# Design review: a minibinder against cytochrome c-552

The target is cytochrome c-552 from Gammaproteobacteria.

Target sequence: MQKVVAERKQSINDLKIKVEDQLVHAHFEAKAALDAGATEAEMKPIQDDIRHAQWRWDLAIASHGIHMHAPEEGLRMLGTAMDKAADARTKLARLLATKGITHEIEIPDISTKEKAQQAIGLNMEQIKAEKQDFIKTVIPQWEEQARKNGLLSQ

Starting binder: SPDNDRILRIGSALVSSSPYSEEEKQDVVRRYSRAMIADDDDDTVRRLLYYPEFIPYHDMEVFYFLIN

A model of the two together, with the target as the first chain:
């Protein structure tokens, strides 16, 4: 039992990593297509594929006990996520080619949190400041609304 | 973090049990997703997928599952 559970946990984790890699490529390729002038109509089927892949990947990483309770469902979800991500990337390769981009889209160095934030141009100082303002100004408002509607016990 | 716990509790209450419109619920979800990526402890590779520029952020069911 423990050996089988450990092997299933490893198999699910291995597939999570593979799906993650495909999603990273798909996201950067989608950004390249948008930067090259892809229209909403051109992006819609691609974004639908990415959403379906992303959703299943997110669910798999959020489901702490999936390797014990539903290992075949976990693998099935991640297998579908691979298929959807591959479909998106096939569509993106064709779309990029119509925009004159026939080379592989390079993935910047995203090996750490800070490098990934840098690669997509996040202003972390601004985001942190926005969070502090959000906590100060918005969260009290939301708390009052929730209490007025009887949604909070305290 | 205590701030994130408070944000999730209040935001989840508004989304899950509230008579708000879909647009209002989506705004609550979007605002708290952005607040969550401010944490230094977040897994950056996974959190890249919540950034507004990359995420097809119409799947409320997946986000809702992640916060519950």
């Amino acid at each position: 039992m423990q050996k089988v559970v450990a092997e299933r946990k490893q198999s699910i984790n291995d597939l999570k990593i593979k799906v993650e890699d495909q999603l990273v490529h798909a996201h950067f390729e989608a950004k390249a297509a948008l930067d090259a002038g892809a229209t909403e109509a051109e992006m819609k089927p691609i974004q639908d594929d990415i959403r379906h892949a992303q959703w299943r990947w997110d669910l798999a990483i959020a489901s702490h006990g999936i390797h014990m309770h539903a290992p075949e469902e976990g693998l099935r979800m991640l297998g579908t996520a691979m298929d959807k991500a591959a479909d998106a990337r096939t569509k993106l390769a064709r779309l990029l080619a119509t925009k004159g981009i026939t080379h592989e889209i390079e993935i910047p160095d995203i090996s750490t949190k800070e490098k990934a934030q840098q690669a997509i141009g996040l202003n972390m100082e601004q985001i942190k400041a926005e969070k502090q303002d959000f906590i100060k100004t918005v969260i009290p408002q939301w708390e009052e609304q929730a209490r007025k509607n009887g949604l909070l016990s305290q | 973090s205590p701030d994130n716990d408070r944000i999730l509790r209040i935001g989840s209450a508004l989304v899950s049990s509230s008579p708000y419109s879909e647009e209002e619920k989506q705004d609550v979800v979007r605002r708290y997703s952005r607040a969550m990526i401010a944490d230094d402890d977040d897994d950056t590779v996974r959190r890249l997928l919540y950034y507004p520029e990359f995420i097809p952020y119409h799947d409320m069911e997946v986000f809702y599952f992640l916060i519950n």

All structures and effects on binding described here come from computational prediction, and none from an experiment.

## The first two binder helices and the target face around F134

The first mutant makes two edits, A35M and P56F, to the starting binder, which is the template until something outperforms it. A35 sits against target K131 and F134, while P56 only grazes target R51. The modelled interaction gets weaker, and no reliable pose emerges. Either larger side chain may be hard to accommodate, but their effects cannot be separated.

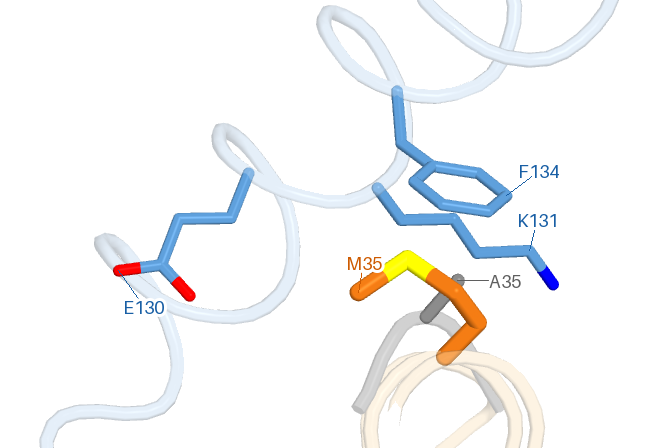
A35M beside target E130, K131 and F134, with the old side chain gray, the new one orange and target residues blue. Only one of the repeated predictions is pictured each time, with dashes for its possible hydrogen bonds; the text follows the consensus of the predictions, so the two can differ.

A38E replaces a helix 2 alanine that touches target I127, K128 and K131. The edit is predicted to be harmful. The glutamate forms a salt bridge with target K131 and keeps K128, but it leaves I127 and the binder shifts. In this template, the new charge pair apparently does not repay the rearrangement.

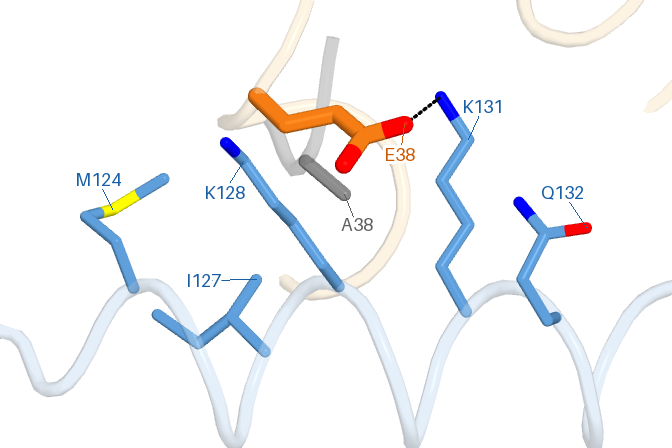
A38E with target M124, I127, K128, K131 and Q132.

In binder helix 1, I10K puts a lysine where isoleucine rests on target W142 and E143. The modelled interaction gets much weaker, and the binder cannot be placed with confidence. Although lysine could in principle pair with the target glutamate, nonpolar packing against the tryptophan probably matters more.

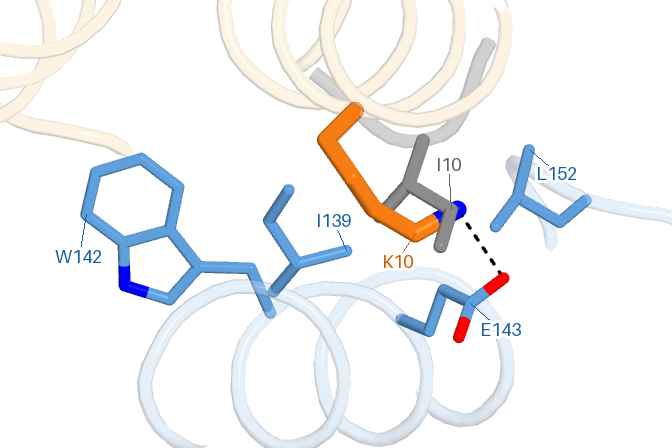
I10K with target I139, W142, E143 and L152.

D3L changes an aspartate near the start of the same helix, in contact with target I135. It is predicted to be very harmful. There is no dependable pose to explain why. Leucine looks like a natural partner for isoleucine, but aspartate often stabilizes the first turn of a helix, and that role may be lost.

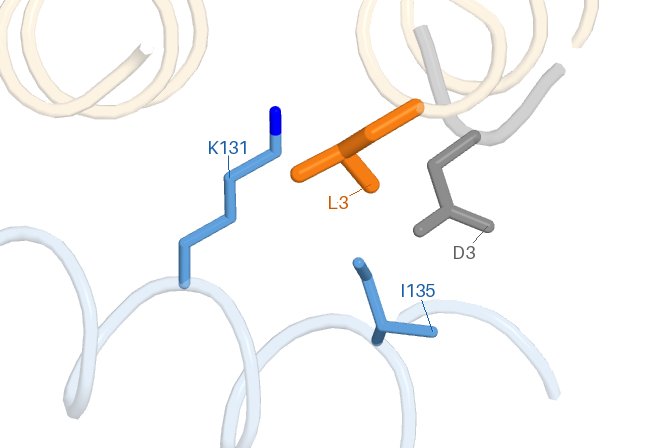
D3L near target K131 and I135, with the mutant laid onto the template's pose.

## Binder helices 2 and 3 and the loop between them

I37V shortens a helix 2 side chain lying on target I127, and D41Y replaces a loop residue that brushes target K113. Together they weaken the modelled interaction. V37 has no consistent partner, whereas Y41 leans on target K113. The binder moves, bringing its V45 to target I110 and A116 and drawing its L14 off target A146. The added contacts seem not to make up for those lost.

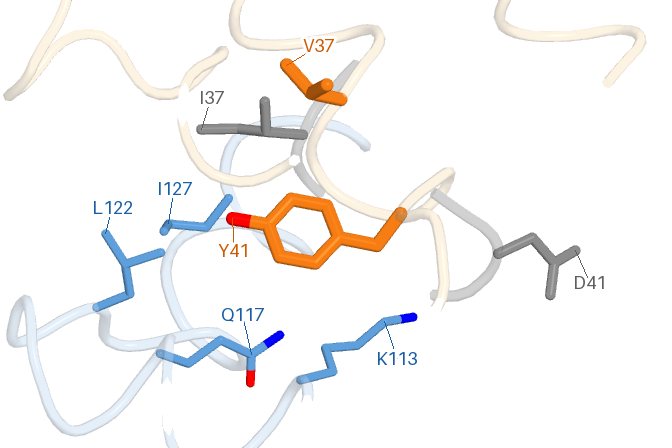
I37V and D41Y with target K113, Q117, L122 and I127.

L49V and Y50W alter neighbors in helix 3, neither in steady contact with the target. The pair is predicted to be harmless but brings no gain, so it is not kept. In a shifted pose, V49 meets target H27 and Q54, and W50 lies against H27 with a backbone hydrogen bond. This may simply be an alternative fit of similar quality.

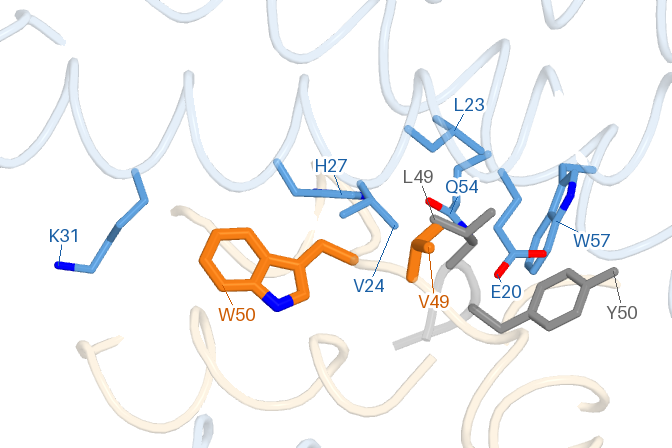
L49V and Y50W with target E20, L23, V24, H27, K31, Q54 and W57.

The next mutant combines V28L, at a helix 2 valine touching target W142, with L49H, at the leucine that lacks a regular partner. The modelled interaction gets weaker, with no trustworthy placement of the binder. Leucine could crowd the tryptophan, or histidine could unsettle helix 3.

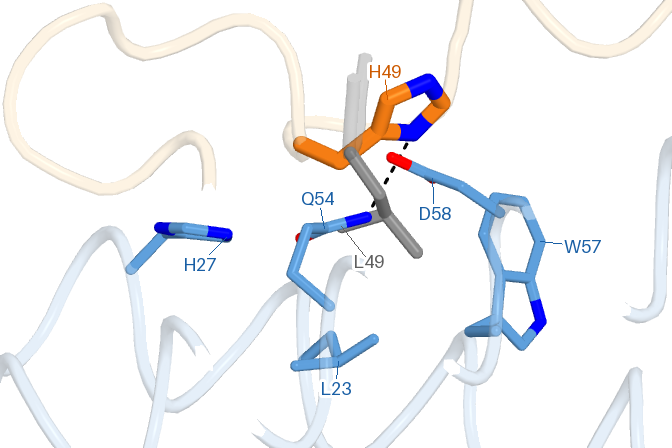
L49H with target L23, H27, Q54, W57 and D58.

R31F exchanges a helix 2 arginine that lies along target F134, V138 and W142. It is predicted to be harmful, and the pose becomes uncertain. Aromatic surroundings need not call for another ring: arginine's flexible stem can follow a nonpolar surface while its charged tip stays in water, a fit that phenylalanine may be unable to copy.

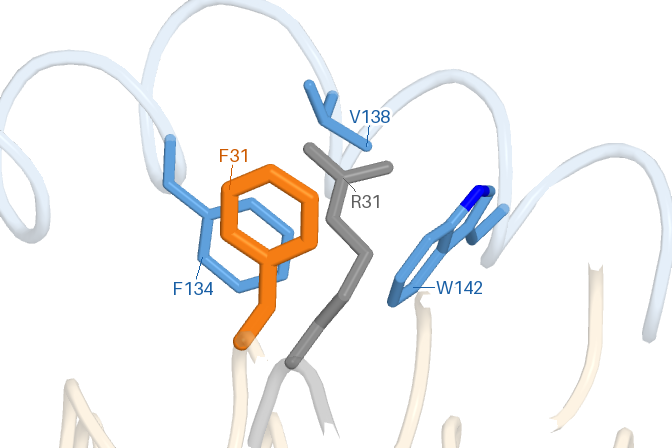
R31F with target F134, V138 and W142.

Y50D puts an aspartate in place of the helix 3 tyrosine, which has no stable target contact. The modelled interaction gets much stronger, and this mutant becomes the template. D50 has no regular partner either, but the binder settles differently: its L49 reaches target I61 and A62, and its R9 forms a salt bridge with target E143. The benefit looks indirect. Perhaps a small, charged residue permits a seating that tyrosine and tryptophan do not favor.

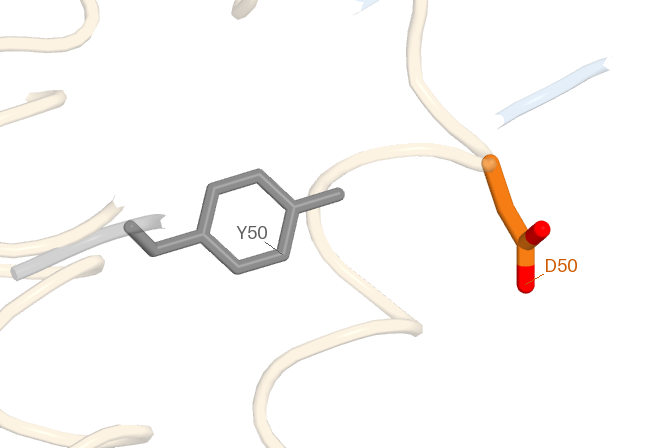
Y50D, with the earlier binder laid onto the mutant's pose and no target residue near enough to draw.

In this pose binder I37 rests on target M124, and I37F enlarges it. The edit is predicted to be harmful. The ring hardly reaches M124, and although some contacts form elsewhere, binder R9 loses its salt bridge and binder Y32 leaves target F134. The branched isoleucine probably fits this spot better than a flat ring.

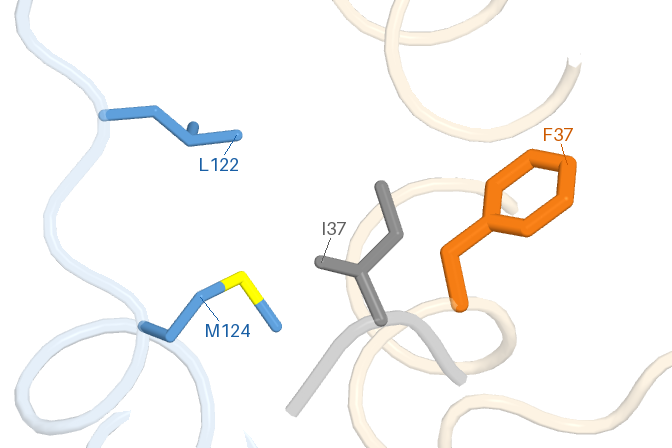
I37F with target L122 and M124.

## The binder's C-terminal half and the target face around W55

R46K changes a helix 3 arginine hydrogen-bonded to target H64, while I55F changes a helix 4 isoleucine set against target W55, D58 and L59. The modelled interaction stays about the same, and neither edit is carried forward. K46 loses the hydrogen bond, while F55 keeps the old partners and adds target A62. The two effects could cancel, or both could be small.

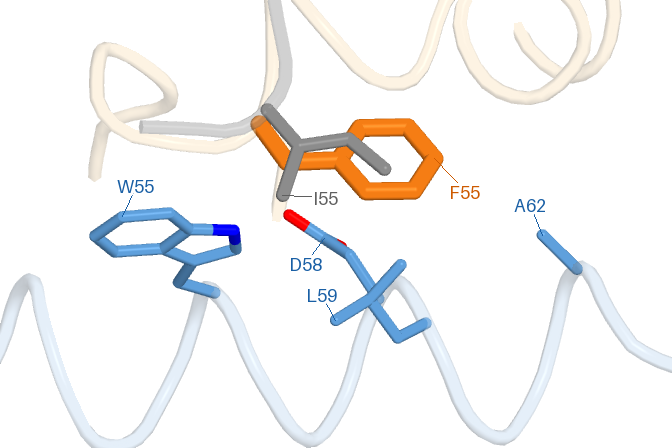
I55F, from the double mutant, with target W55, D58, L59 and A62.

D59T and E61Q remove two negative charges. D59, in the loop before helix 5, shares a backbone hydrogen bond with target Q54, and E61, within that helix, touches target L122. The pair is predicted to be harmful. Neither new residue holds a contact, and the binder shifts. Either original side chain may help position the start of helix 5.

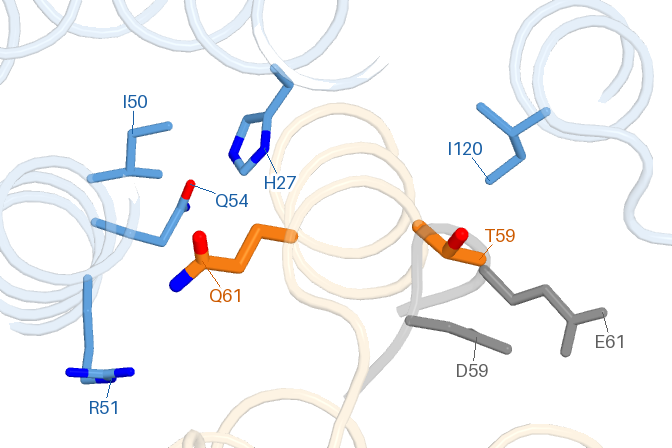
D59T and E61Q with target H27, I50, R51, Q54 and I120, the template laid onto the mutant's pose.

D59E lengthens the same loop residue next to target Q54, alongside I67T at a helix 5 isoleucine contacting target E20 and W57. Here the modelled interaction gets much weaker. E59 trades the backbone hydrogen bond for a salt bridge with target R51, and T67 retains only W57. Both mutants at position 59 lose that hydrogen bond, which suggests it matters, though reduced nonpolar packing at 67 could also be responsible.

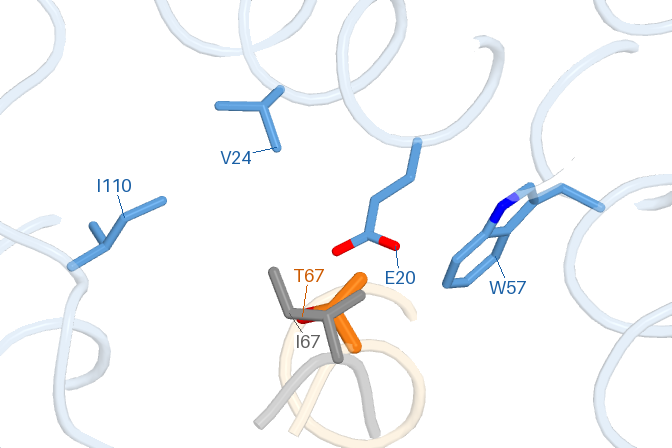
I67T with target E20, V24, W57 and I110.

I55F now comes alone, again replacing the isoleucine on target W55, D58 and L59. It is predicted to be harmless, with no advantage, and the template keeps isoleucine. The ring once more extends to target A62. This patch appears to accept either hydrophobic shape, which implies that R46K also had little effect.

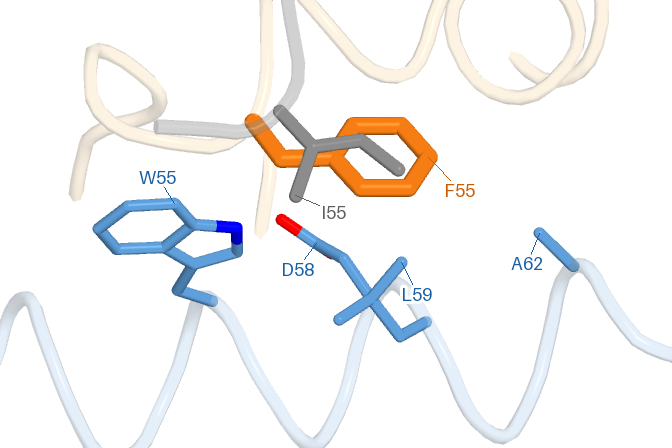
I55F as a single edit, with target W55, D58, L59 and A62.

## Binder helix 5 and the contacts from target I127 to L152

P19L replaces a loop proline with no lasting target contact. With it, Y64I replaces a helix 5 tyrosine that lies among target V24, H27, F28, A116 and I120 and hydrogen-bonds to H27. The modelled interaction gets stronger, and both edits join the template. L19 reaches target N149 and L151, while I64 keeps F28, A116 and I120, and binder M60 also meets F28. The gain could come from the new loop contact, a more compact fit of helix 5, or both.

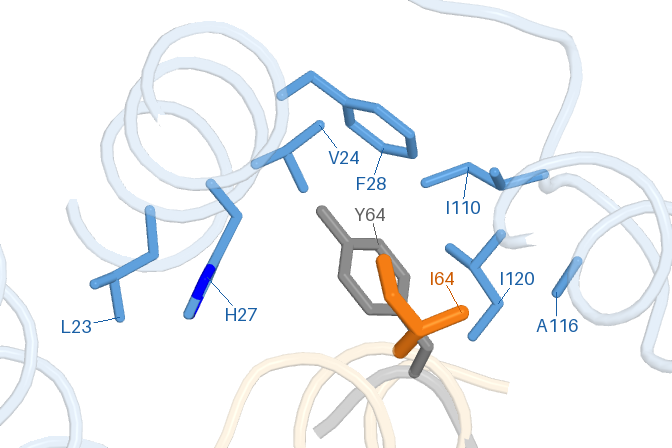
Y64I with target L23, V24, H27, F28, I110, A116 and I120.

A13E and L49R introduce charges at two nonpolar positions: A13 in helix 1 touches target L151, and L49 lies on target D58, I61 and A62. The combination is predicted to be harmful. E13 moves to target L152, R49 gains a salt bridge with D58 but gives up I61, and binder I10 comes off target W142. The lost hydrophobic packing probably outweighs the charge pair.

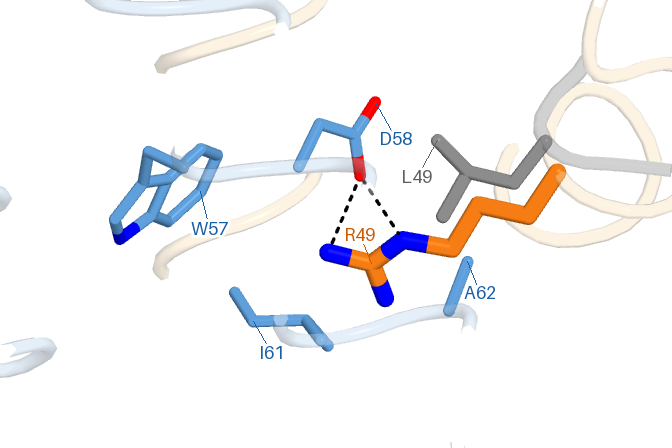
L49R with target W57, D58, I61 and A62.

L19F alters the loop leucine on target N149 and L151, and I67M alters the isoleucine on target E20 and W57. The modelled interaction is essentially unchanged, so the template stands. F19 keeps both partners, while M67 exchanges target W57 for V24. Both sites seem to tolerate another sizeable nonpolar side chain.

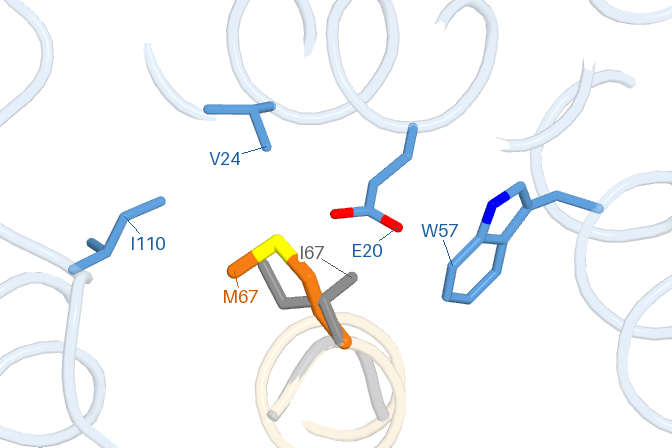
I67M with target E20, V24, W57 and I110.

In helix 2, Y32V shrinks a tyrosine lying against target F134, I139 and W142, and A38E again replaces the alanine on target I127, K128 and K131. The pair is predicted to be helpful, and both edits are kept. V32 only skims F134 and W142, while E38 forms its salt bridge with K131 and this time retains I127. Binder R6 and I7 gain contacts with target I139 and F134, respectively. Removing the ring may let helix 1 settle closer, but the template has also changed since A38E was tested alone, so neither edit can claim the gain.

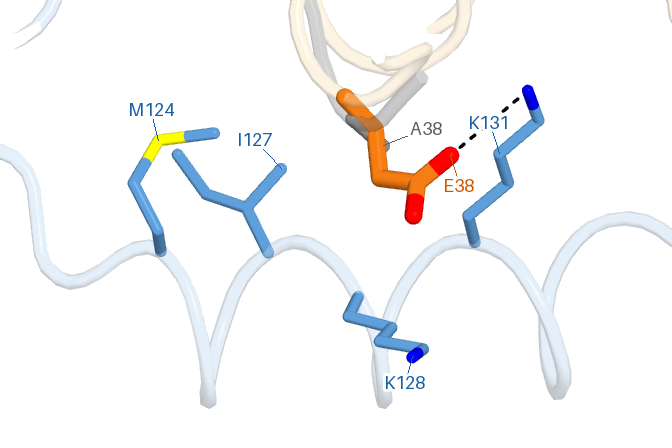
A38E with target M124, I127, K128 and K131.

E22A removes a helix 2 glutamate in faint contact with target R51. F63M accompanies it, replacing a helix 5 ring surrounded by target E20, L23, V24, H27, Q54 and W57. The modelled interaction gets weaker. A22 has no steady partner, and M63 no longer reaches V24 or H27. Poorer filling of this pocket is the likelier cause, although neither edit is tested separately.

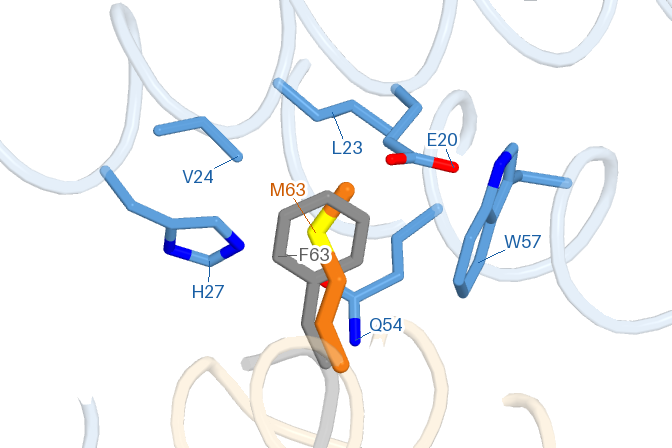
F63M with target E20, L23, V24, H27, Q54 and W57.

## The interface as a whole

The best design carries P19L, Y32V, A38E, Y50D and Y64I, and its modelled interaction is much stronger than that of the starting binder.

Best design: SPDNDRILRIGSALVSSSLYSEEEKQDVVRRVSRAMIEDDDDDTVRRLLDYPEFIPYHDMEVFIFLIN

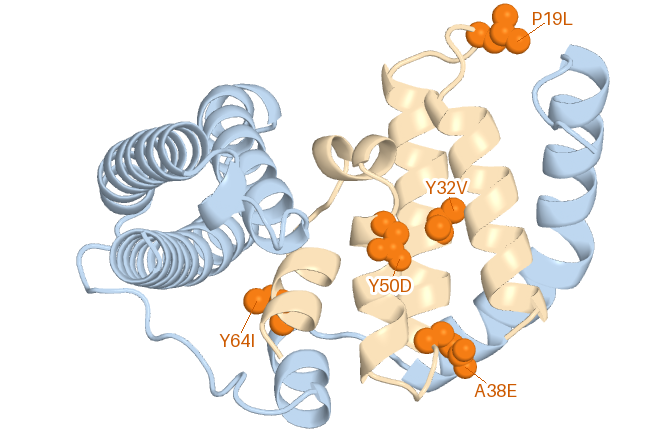
The whole complex, with the target pale blue, the binder pale orange and side chains that differ from the start as orange spheres.

The predictions favor a binder that covers two largely nonpolar areas. On the first, binder I7, I10, L14, V28, R31 and A35 line the target face bearing F134 and W142. Single edits support isoleucine over lysine at 10, arginine over phenylalanine at 31 and, nearby, aspartate at 3 and isoleucine at 37. Salt bridges border this patch, linking binder R6, R34 and E38 to target E143, E130 and K131, respectively, though E38 is favored only in the later template, together with V32.

On the second area, the predictions favor an aromatic ring at binder position 63, in the pocket by target H27 and W57, and hydrophobic side chains at binder positions 49, 55, 64 and 67. Positions 55 and 67 allow some variation in shape, as does loop position 19 across the binder. Aspartate is preferred at 50, despite making no steady contact, and probably at 59. Apart from positions 50 and 55, these preferences rest on paired edits and are less certain.

The predictions argue against placing charge in the hydrophobic contacts, adding bulk along helix 2, or trading existing packing for a salt bridge. They reward a good fit of the whole binder more reliably than a new contact at the edited residue.